Scientist: The target is a DUF24 family transcriptional regulator from Lactobacillaceae, related to the MarR and PadR families. What is the site like?

Colleague: It spans helices and neighbouring strands and loops, mixing nonpolar patches with positively charged side chains.

Scientist: The target sequence is: MVSAYNCDSGCPVQNTLQFISGKWKSVILYHIFKNNVLRFSELQAKLPYVSKRMLAKQLSELETDGIVAKRVYPVIPVKTEYRMTTFGESLRPVIKAIEQWGSEHTDEIGVLANTQIQENH

The starting design, a 66-residue minibinder, is: PISEKEFNAIVAEIKRVLKDMVKSGKISEDDASMKFFLMLDKMEDYYKANGDTQGVALVNASADAN

Modelled complex:
């Protein structure tokens, strides 16, 4: 369920994060942005460490939230692909900024991970 | 609480219906795979809401097996 909060102290940040805050949603969007169009099986191949169950759940949520759209091709056999909606395209600079920050701080994140108990998921 | 036999029968029927839909050209194999896991999630939600811890465990085992 999508919510909107109206306040001066950070609510636009909270409103934005509801679309990408799932464990893998931002990474799913990164791959769709990079490849323009992806099938579920192709996305799974790019994210082999994510279970099919989690991927299906988060991709379905992105579709329900209007960020990605499913396209069914009338071919034999039937083909199903995912792409960004017009609204979803507006997240491109946000995803780029997330990727850029992570790339710029890879060493620091690695040190923190090694000095703390890591949790999978 | 659901028995393992009842759970396996439900999952087998879901798989059969999805396979038939793929063979008849109604959905893709990718869409069938996605729908299968989404149905397991709905079943898990149902079992959690009813306090059926065995049902939840069976869903998780089925998800891991597929």
């Amino acid at each position: 369920m999508v919510s909107a909060y109206n306040c001066d102290s950070g609510c636009p940040v909270q409103n934005t994060l509801q679309f990408i805050s799932g464990k893998w949603k931002s990474v799913i969007l990164y791959h769709i942005f990079k490849n323009n169009v992806l099938r579920f099986s192709e996305l799974q191949a790019k994210l082999p460490y994510v279970s099919k169950r989690m991927l299906a759940k988060q991709l379905s949520e992105l579709e329900t939230d209007g960020i990605v759209a499913k396209r069914v091709y009338p071919v034999i056999p039937v083909k199903t692909e995912y792409r960004m909606t017009t609204f979803g395209e507006s997240l491109r600079p946000v995803i780029k900024a997330i990727e850029q920050w992570g790339s710029e701080h890879t060493d620091e994140i690695g040190v923190l991970a090694n000095t703390q108990i890591q949790e999978n998921h | 609480p659901i028995s393992e036999k009842e759970f396996n029968a439900i999952v087998a029927e879901i798989k059969r219906v999805l396979k038939d839909m793929v063979k008849s050209g109604k959905i893709s194999e990718d869409d069938a795979s996605m729908k299968f896991f989404l149905m397991l999630d709905k079943m898990e939600d149902y079992y959690k809401a009813n306090g059926d811890t065995q049902g939840v465990a069976l869903v998780n085992a089925s998800a891991d097996a597929n």

How do they meet?

Colleague: Mostly through the binder's second helix, helped by the preceding loop and the third helix. All structures and outcomes here are computed by prediction, not measured. Each step mutates the incumbent, the best binder so far, and is compared with it.

Scientist: We begin with aspartate 31 to alanine and asparagine 60 to threonine. Asp31 forms a salt bridge with target Lys70, and Asn60 hydrogen-bonds to target Arg53. Does binding go down?

Colleague: Yes, predicted binding goes down, and the variant has no reliable placement. Alanine cannot pair with a charge, and threonine has less reach than asparagine. Either could be responsible, and neither is kept.

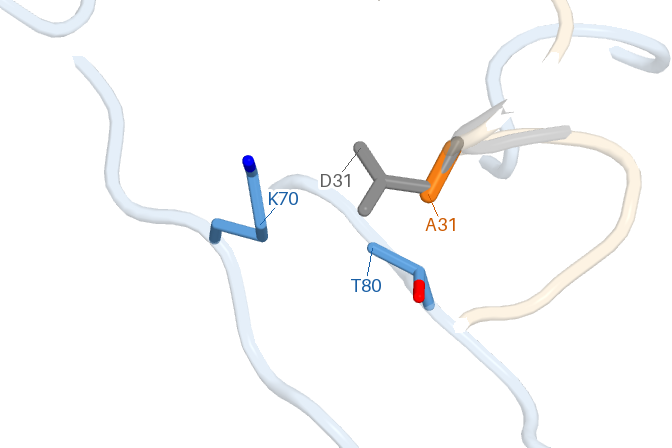
Aspartate 31 to alanine near target Lys70 and Thr80, with the old side chain gray, the new one orange and target residues blue. Throughout, dashed lines are the polar contacts of just the one model drawn; the description keeps to bonds found in a majority of the models.

Scientist: Take aspartate 41 to serine with valine 59 to isoleucine. Asp41 has a salt bridge to target Arg53, which Val59 only grazes. Is this a downgrade?

Colleague: No, a predicted upgrade, and it becomes the incumbent. Ser41 and Ile59 both pack against that arginine, as does binder Leu40. Binder Asp45 gains a salt bridge to target Lys57 and binder Asp30 a hydrogen bond to the target's Ser41 backbone, while binder Met34 leaves target Tyr82. Closer packing around the arginine may outweigh the lost charge pair, though this step cannot divide the credit.

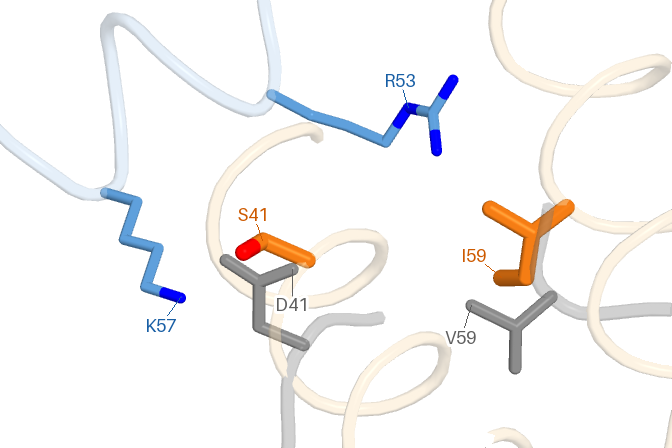
Aspartate 41 to serine and valine 59 to isoleucine, with target Arg53 and Lys57.

Scientist: What about aspartate 31 to methionine with phenylalanine 37 to aspartate? Asp31 pairs with target Lys70 and touches Thr80, while Phe37 lies against target Lys52 and Arg53. Is this a stronger binder?

Colleague: No, it is predicted to be far weaker, with no trustworthy arrangement of the complex. A salt bridge and an aromatic surface go together, so the cause is ambiguous.

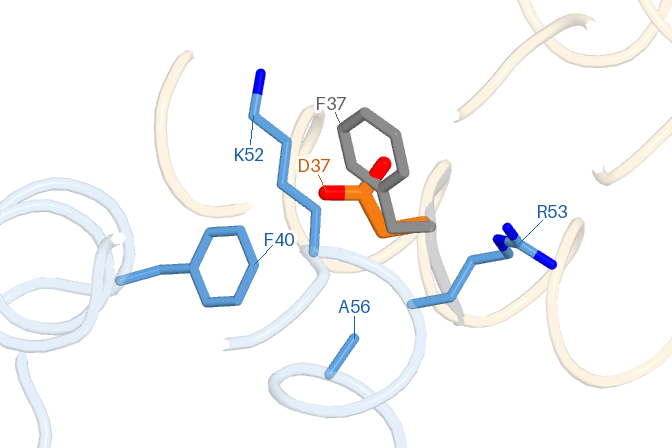
Phenylalanine 37 to aspartate, laid onto the earlier design's pose, with target Phe40, Lys52, Arg53 and Ala56.

Scientist: Then take phenylalanine 37 to aspartate alone, replacing the ring beside target Lys52 and Arg53. What happens to complex formation?

Colleague: It is predicted to be strongly disfavoured, again without a dependable pose, so this mutation is damaging by itself. An acid looks attractive beside positive residues, but lysine and arginine also have long hydrocarbon stems. The ring probably covers those in a way a short carboxylate cannot.

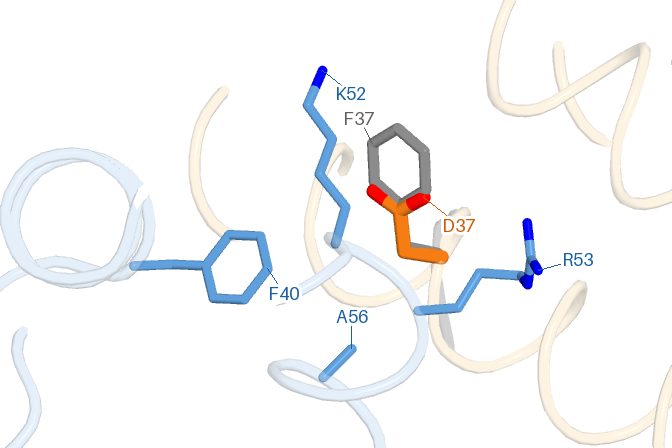
Phenylalanine 37 to aspartate, with target Phe40, Lys52, Arg53 and Ala56.

Scientist: Binder Ser41 rests against target Arg53. Which direction does binding move with serine 41 to aspartate?

Colleague: Downward, in the prediction, so serine stays. The salt bridge to Arg53 returns, binder Asp30 pairs with target Arg39, and binder Met34 regains target Tyr82. But binder Leu40 loses the arginine, Asp45 loses target Lys57, and Asp30 loses its backbone hydrogen bond. Since Ile59 is still present, serine has value of its own, perhaps because it lets the surrounding helix settle better.

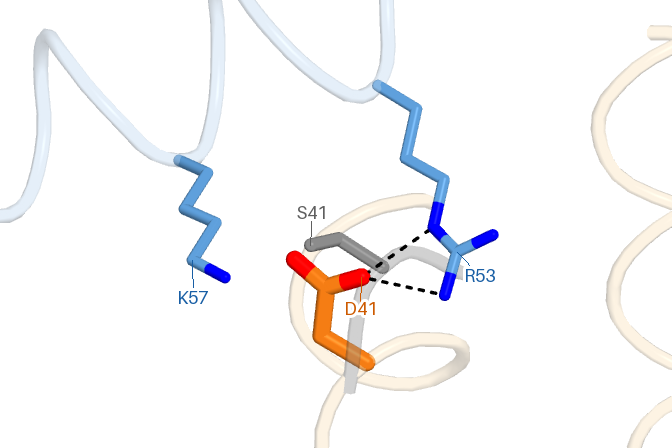
Serine 41 to aspartate, with target Arg53 and Lys57.

Scientist: Next is glutamate 44 to asparagine with isoleucine 59 to tyrosine. Glu44 forms a salt bridge with target Arg53, and Ile59 packs against it. Does binding fall?

Colleague: Yes, predicted binding falls sharply, and no convincing pose emerges. Asparagine is shorter and uncharged, while tyrosine may crowd the arginine. Either or both could explain it.

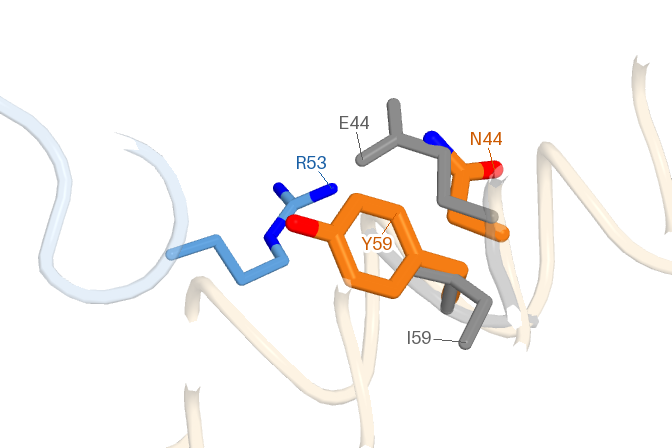
Isoleucine 59 to tyrosine and glutamate 44 to asparagine, laid onto the earlier design's pose, with target Arg53.

Scientist: Consider phenylalanine 37 to isoleucine with serine 41 to isoleucine. Both old residues touch target Arg53, and the ring also meets Lys52. Should this count as a downgrade?

Colleague: Yes, a large predicted downgrade, with the binder's position left uncertain. Adding nonpolar side chains is not enough here. Branched isoleucine may be a poor substitute for a flat ring, or too bulky in place of serine.

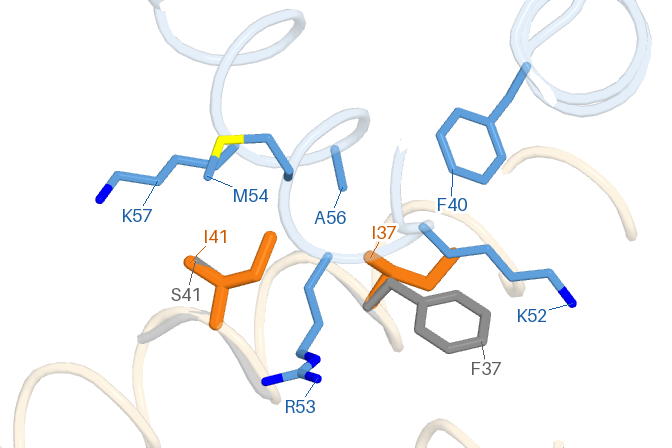
Phenylalanine 37 to isoleucine and serine 41 to isoleucine, laid onto the earlier design's pose, with target residues including Lys52, Arg53 and Lys57.

Scientist: Now leucine 38 to methionine with alanine 63 to serine. Leu38 sits against target Ala56 and Ser60, and Ala63 against target Arg53. Does the variant bind more strongly?

Colleague: No, it is expected to bind much more weakly. Ser63 keeps the packing and adds a hydrogen bond to the arginine, but Met38 only brushes leucine's former partners, and binder Ser41 loses the arginine. The looser fit may cost more than the hydrogen bond supplies, although neither mutation is isolated.

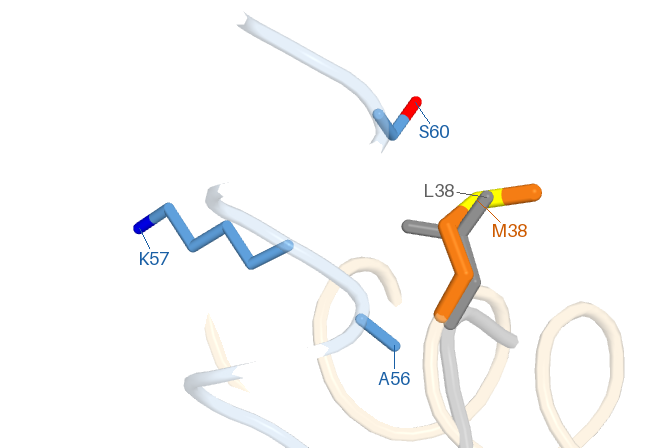
Leucine 38 to methionine, with target Ala56, Lys57 and Ser60.

Scientist: Take aspartate 30 to lysine with lysine 35 to glutamine. Asp30 touches target Ser41 and hydrogen-bonds to its side chain and backbone. Lys35 sits near the like charge of target Lys70. How does complex formation fare?

Colleague: It is predicted to be heavily disfavoured, and the docking is unreliable. Glutamine should ease a repulsion, but lysine cannot accept aspartate's hydrogen bonds and brings positive charge near target Arg39. I suspect position 30, though the pair leaves that open.

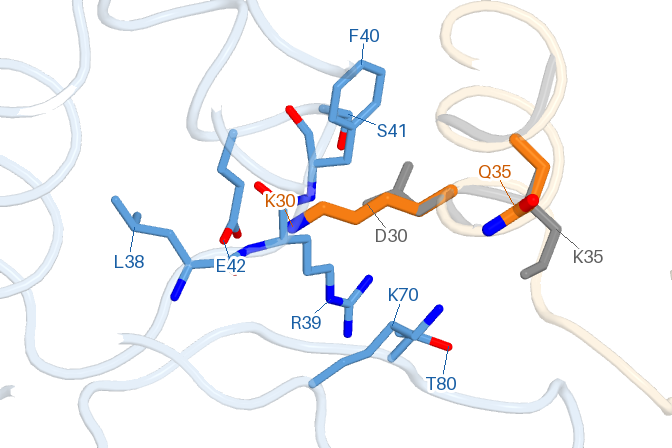
Aspartate 30 to lysine and lysine 35 to glutamine, laid onto the earlier design's pose, with target residues including Arg39, Ser41 and Lys70.

Scientist: Binder Asn60 hydrogen-bonds to target Arg53. Which way does binding move with asparagine 60 to tyrosine?

Colleague: Predicted binding stays about flat. Tyr60 packs against the arginine, which may compensate for the missing hydrogen bond. The incumbent keeps asparagine.

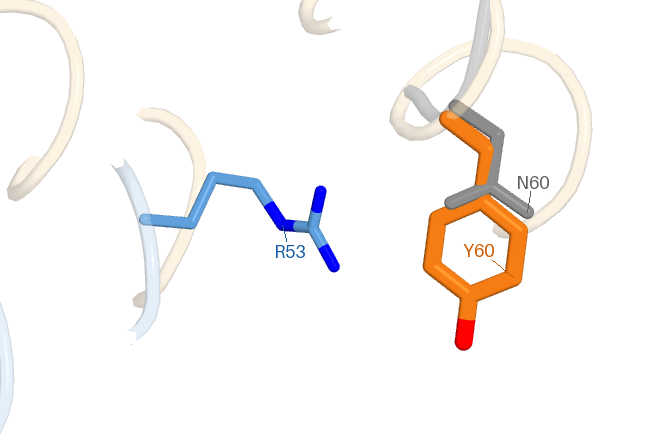
Asparagine 60 to tyrosine, with target Arg53.

Scientist: Next come aspartate 30 to glutamate and aspartate 31 to methionine. Asp30 hydrogen-bonds to target Ser41, while Asp31 contacts target Lys70 and Thr80. Does binding drop?

Colleague: Yes, it drops steeply in the prediction, with no credible pose. Glutamate keeps the charge but may overshoot the hydrogen-bonding position, and methionine gives up a salt bridge. Their separate effects are unknown.

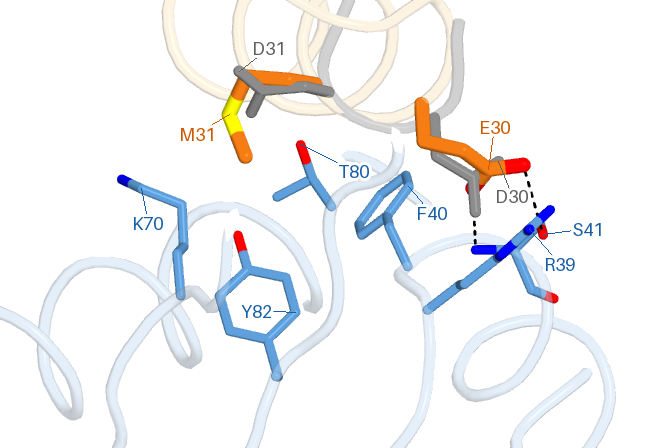
Aspartate 30 to glutamate and aspartate 31 to methionine, with target residues including Ser41, Lys70 and Thr80.

Scientist: What about serine 33 to threonine with serine 62 to alanine? Ser33 touches target Phe40, and Ser62 has no consistent target contact. Is that a downgrade from the incumbent?

Colleague: No, it is a predicted upgrade, and both mutations carry forward. Thr33 still touches the phenylalanine and Ala62 still has no steady partner, so the contacts do not explain the gain. Threonine's extra methyl might fit the ring better, or alanine might stabilize the third helix.

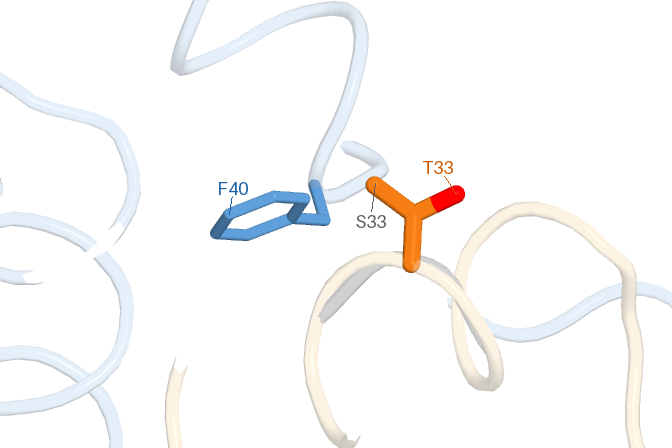
Serine 33 to threonine, with target Phe40.

Scientist: Consider methionine 34 to glutamine with phenylalanine 37 to leucine. Met34 nestles against target Phe40, Ala56 and Ser60, and Phe37 covers target Lys52 and Arg53. Is this binder stronger?

Colleague: No, it is modelled as much weaker, and its placement is doubtful. Glutamine puts a polar amide on a largely nonpolar patch, and leucine offers less surface than the ring. Both could erode the central packing.

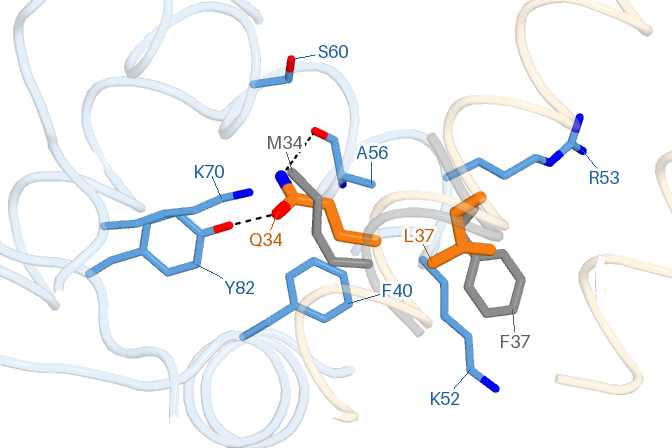
Methionine 34 to glutamine and phenylalanine 37 to leucine, with target residues including Phe40, Lys52, Arg53 and Ala56.

Scientist: Binder Ser41 touches target Arg53. What does serine 41 to alanine do to complex formation?

Colleague: It is predicted to leave it essentially unaffected, so serine remains. Ala41 packs against target Arg53 and Lys57. The hydroxyl seems dispensable, and given the aspartate result, being small and neutral is probably what counts.

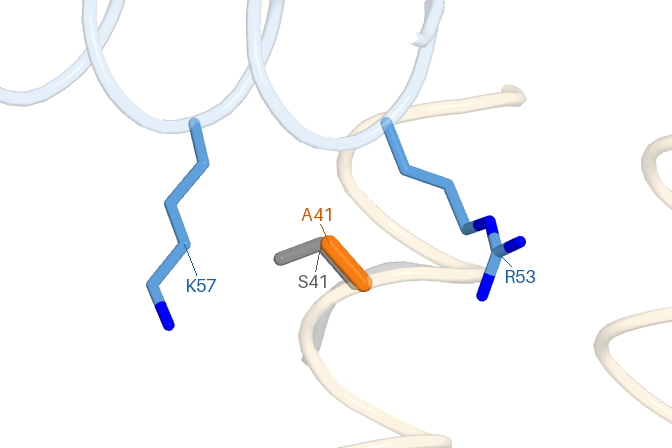
Serine 41 to alanine, with target Arg53 and Lys57.

Scientist: In the binder's loop, Ser28 lies against target Val78 and Lys79 and hydrogen-bonds to Thr80. Where does binding go with serine 28 to aspartate?

Colleague: Upward, by prediction, making this the incumbent. Asp28 keeps the packing, hydrogen-bonds to the Thr80 backbone and adds a salt bridge with target Arg39. Binder Asp30 also gains contact with target Phe40. Binder Asp31 loses its packing on target Lys70, though not its salt bridge, and binder Asn66 loses a backbone hydrogen bond to target Lys52. The gain likely comes from adding a charge pair while preserving the loop's fit.

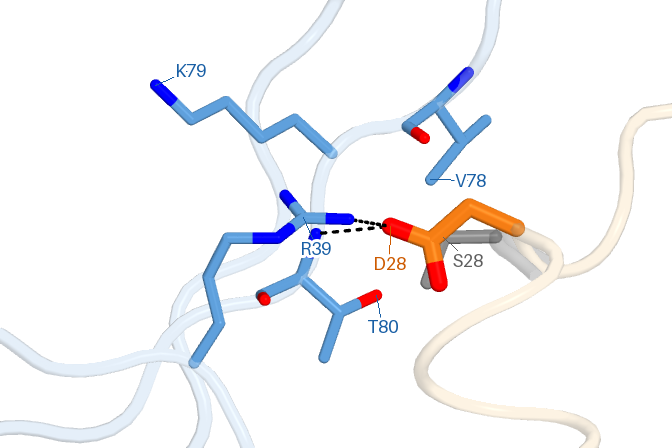
Serine 28 to aspartate, with target Arg39, Val78, Lys79 and Thr80.

Scientist: Take phenylalanine 37 to methionine, where the ring meets target Lys52 and Arg53. Does binding go down?

Colleague: Yes, predicted binding declines, so phenylalanine stays. Met37 reaches the same partners, binder Asp30 pairs with target Arg39, and Asn66 recovers its hydrogen bond. However, binder Leu40 and Ala63 lose target Arg53. A flexible chain may hold the arginine in place less well than a flat aromatic face.

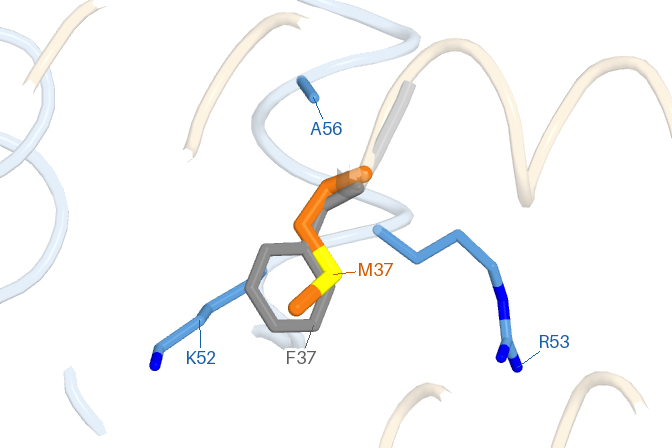
Phenylalanine 37 to methionine, with target Lys52, Arg53 and Ala56.

Scientist: Now leucine 40 to tyrosine with isoleucine 59 to aspartate. Both old residues pack against target Arg53. Is this a downgrade?

Colleague: Yes, a large one in the prediction, with no well-defined complex. Tyrosine may be too bulky, or aspartate may strip away useful nonpolar contact. The pair cannot tell us which.

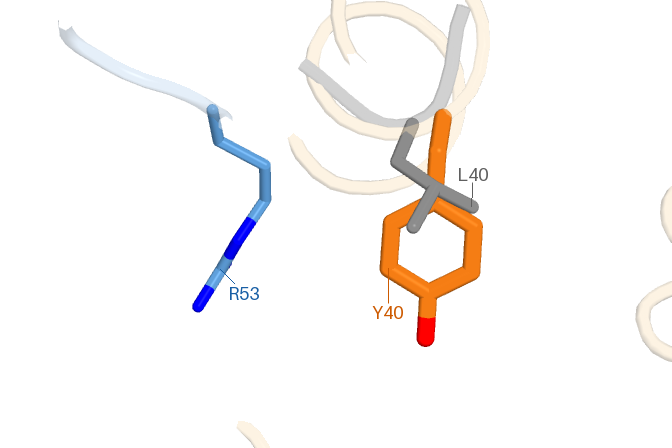
Leucine 40 to tyrosine, laid onto the earlier design's pose, with target Arg53.

Scientist: Which design is best overall?

Colleague: The one carrying Asp28, Thr33, Ser41, Ile59 and Ala62. It is predicted to bind far better than the start, with a confidently modelled interface.

Its sequence is: PISEKEFNAIVAEIKRVLKDMVKSGKIDEDDATMKFFLMLSKMEDYYKANGDTQGVALINAAADAN

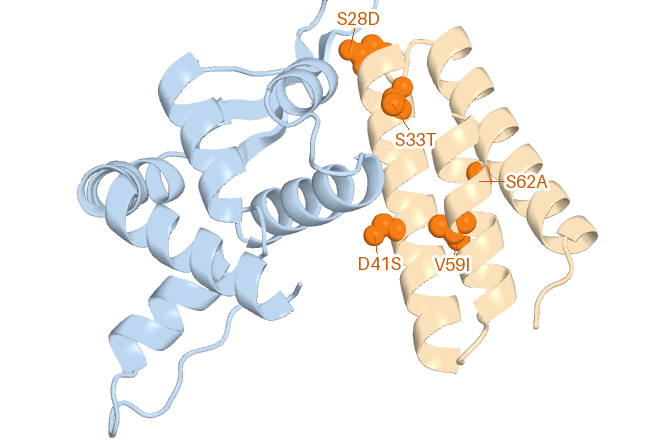
The whole final complex, with the target pale blue, the binder pale orange and side chains that differ from the start as orange spheres.

Scientist: What does this target want from a binder?

Colleague: The predictions favour a close fit around target Arg53, with an aromatic ring at binder position 37 and a small, neutral residue at 41. Binder Leu40, Ile59 and Ala63 complete that packing, Glu44 supplies a salt bridge, and position 60 accepts asparagine or tyrosine. Nearby, nonpolar Met34 and Leu38 cover target Ala56 and Ser60, while Met34 and Thr33 meet target Phe40.

Around that centre, the favoured design places aspartates at 28, 31 and 45 to pair with target Arg39, Lys70 and Lys57, and at 30 to hydrogen-bond with target Ser41. The evidence is firmest for positions 28, 37 and 41, where single mutations change the outcome; most others change only in pairs or not at all. The predictions argue against giving up the ring at 37, and against putting aspartate at 37 or 41 simply because a positive charge is close.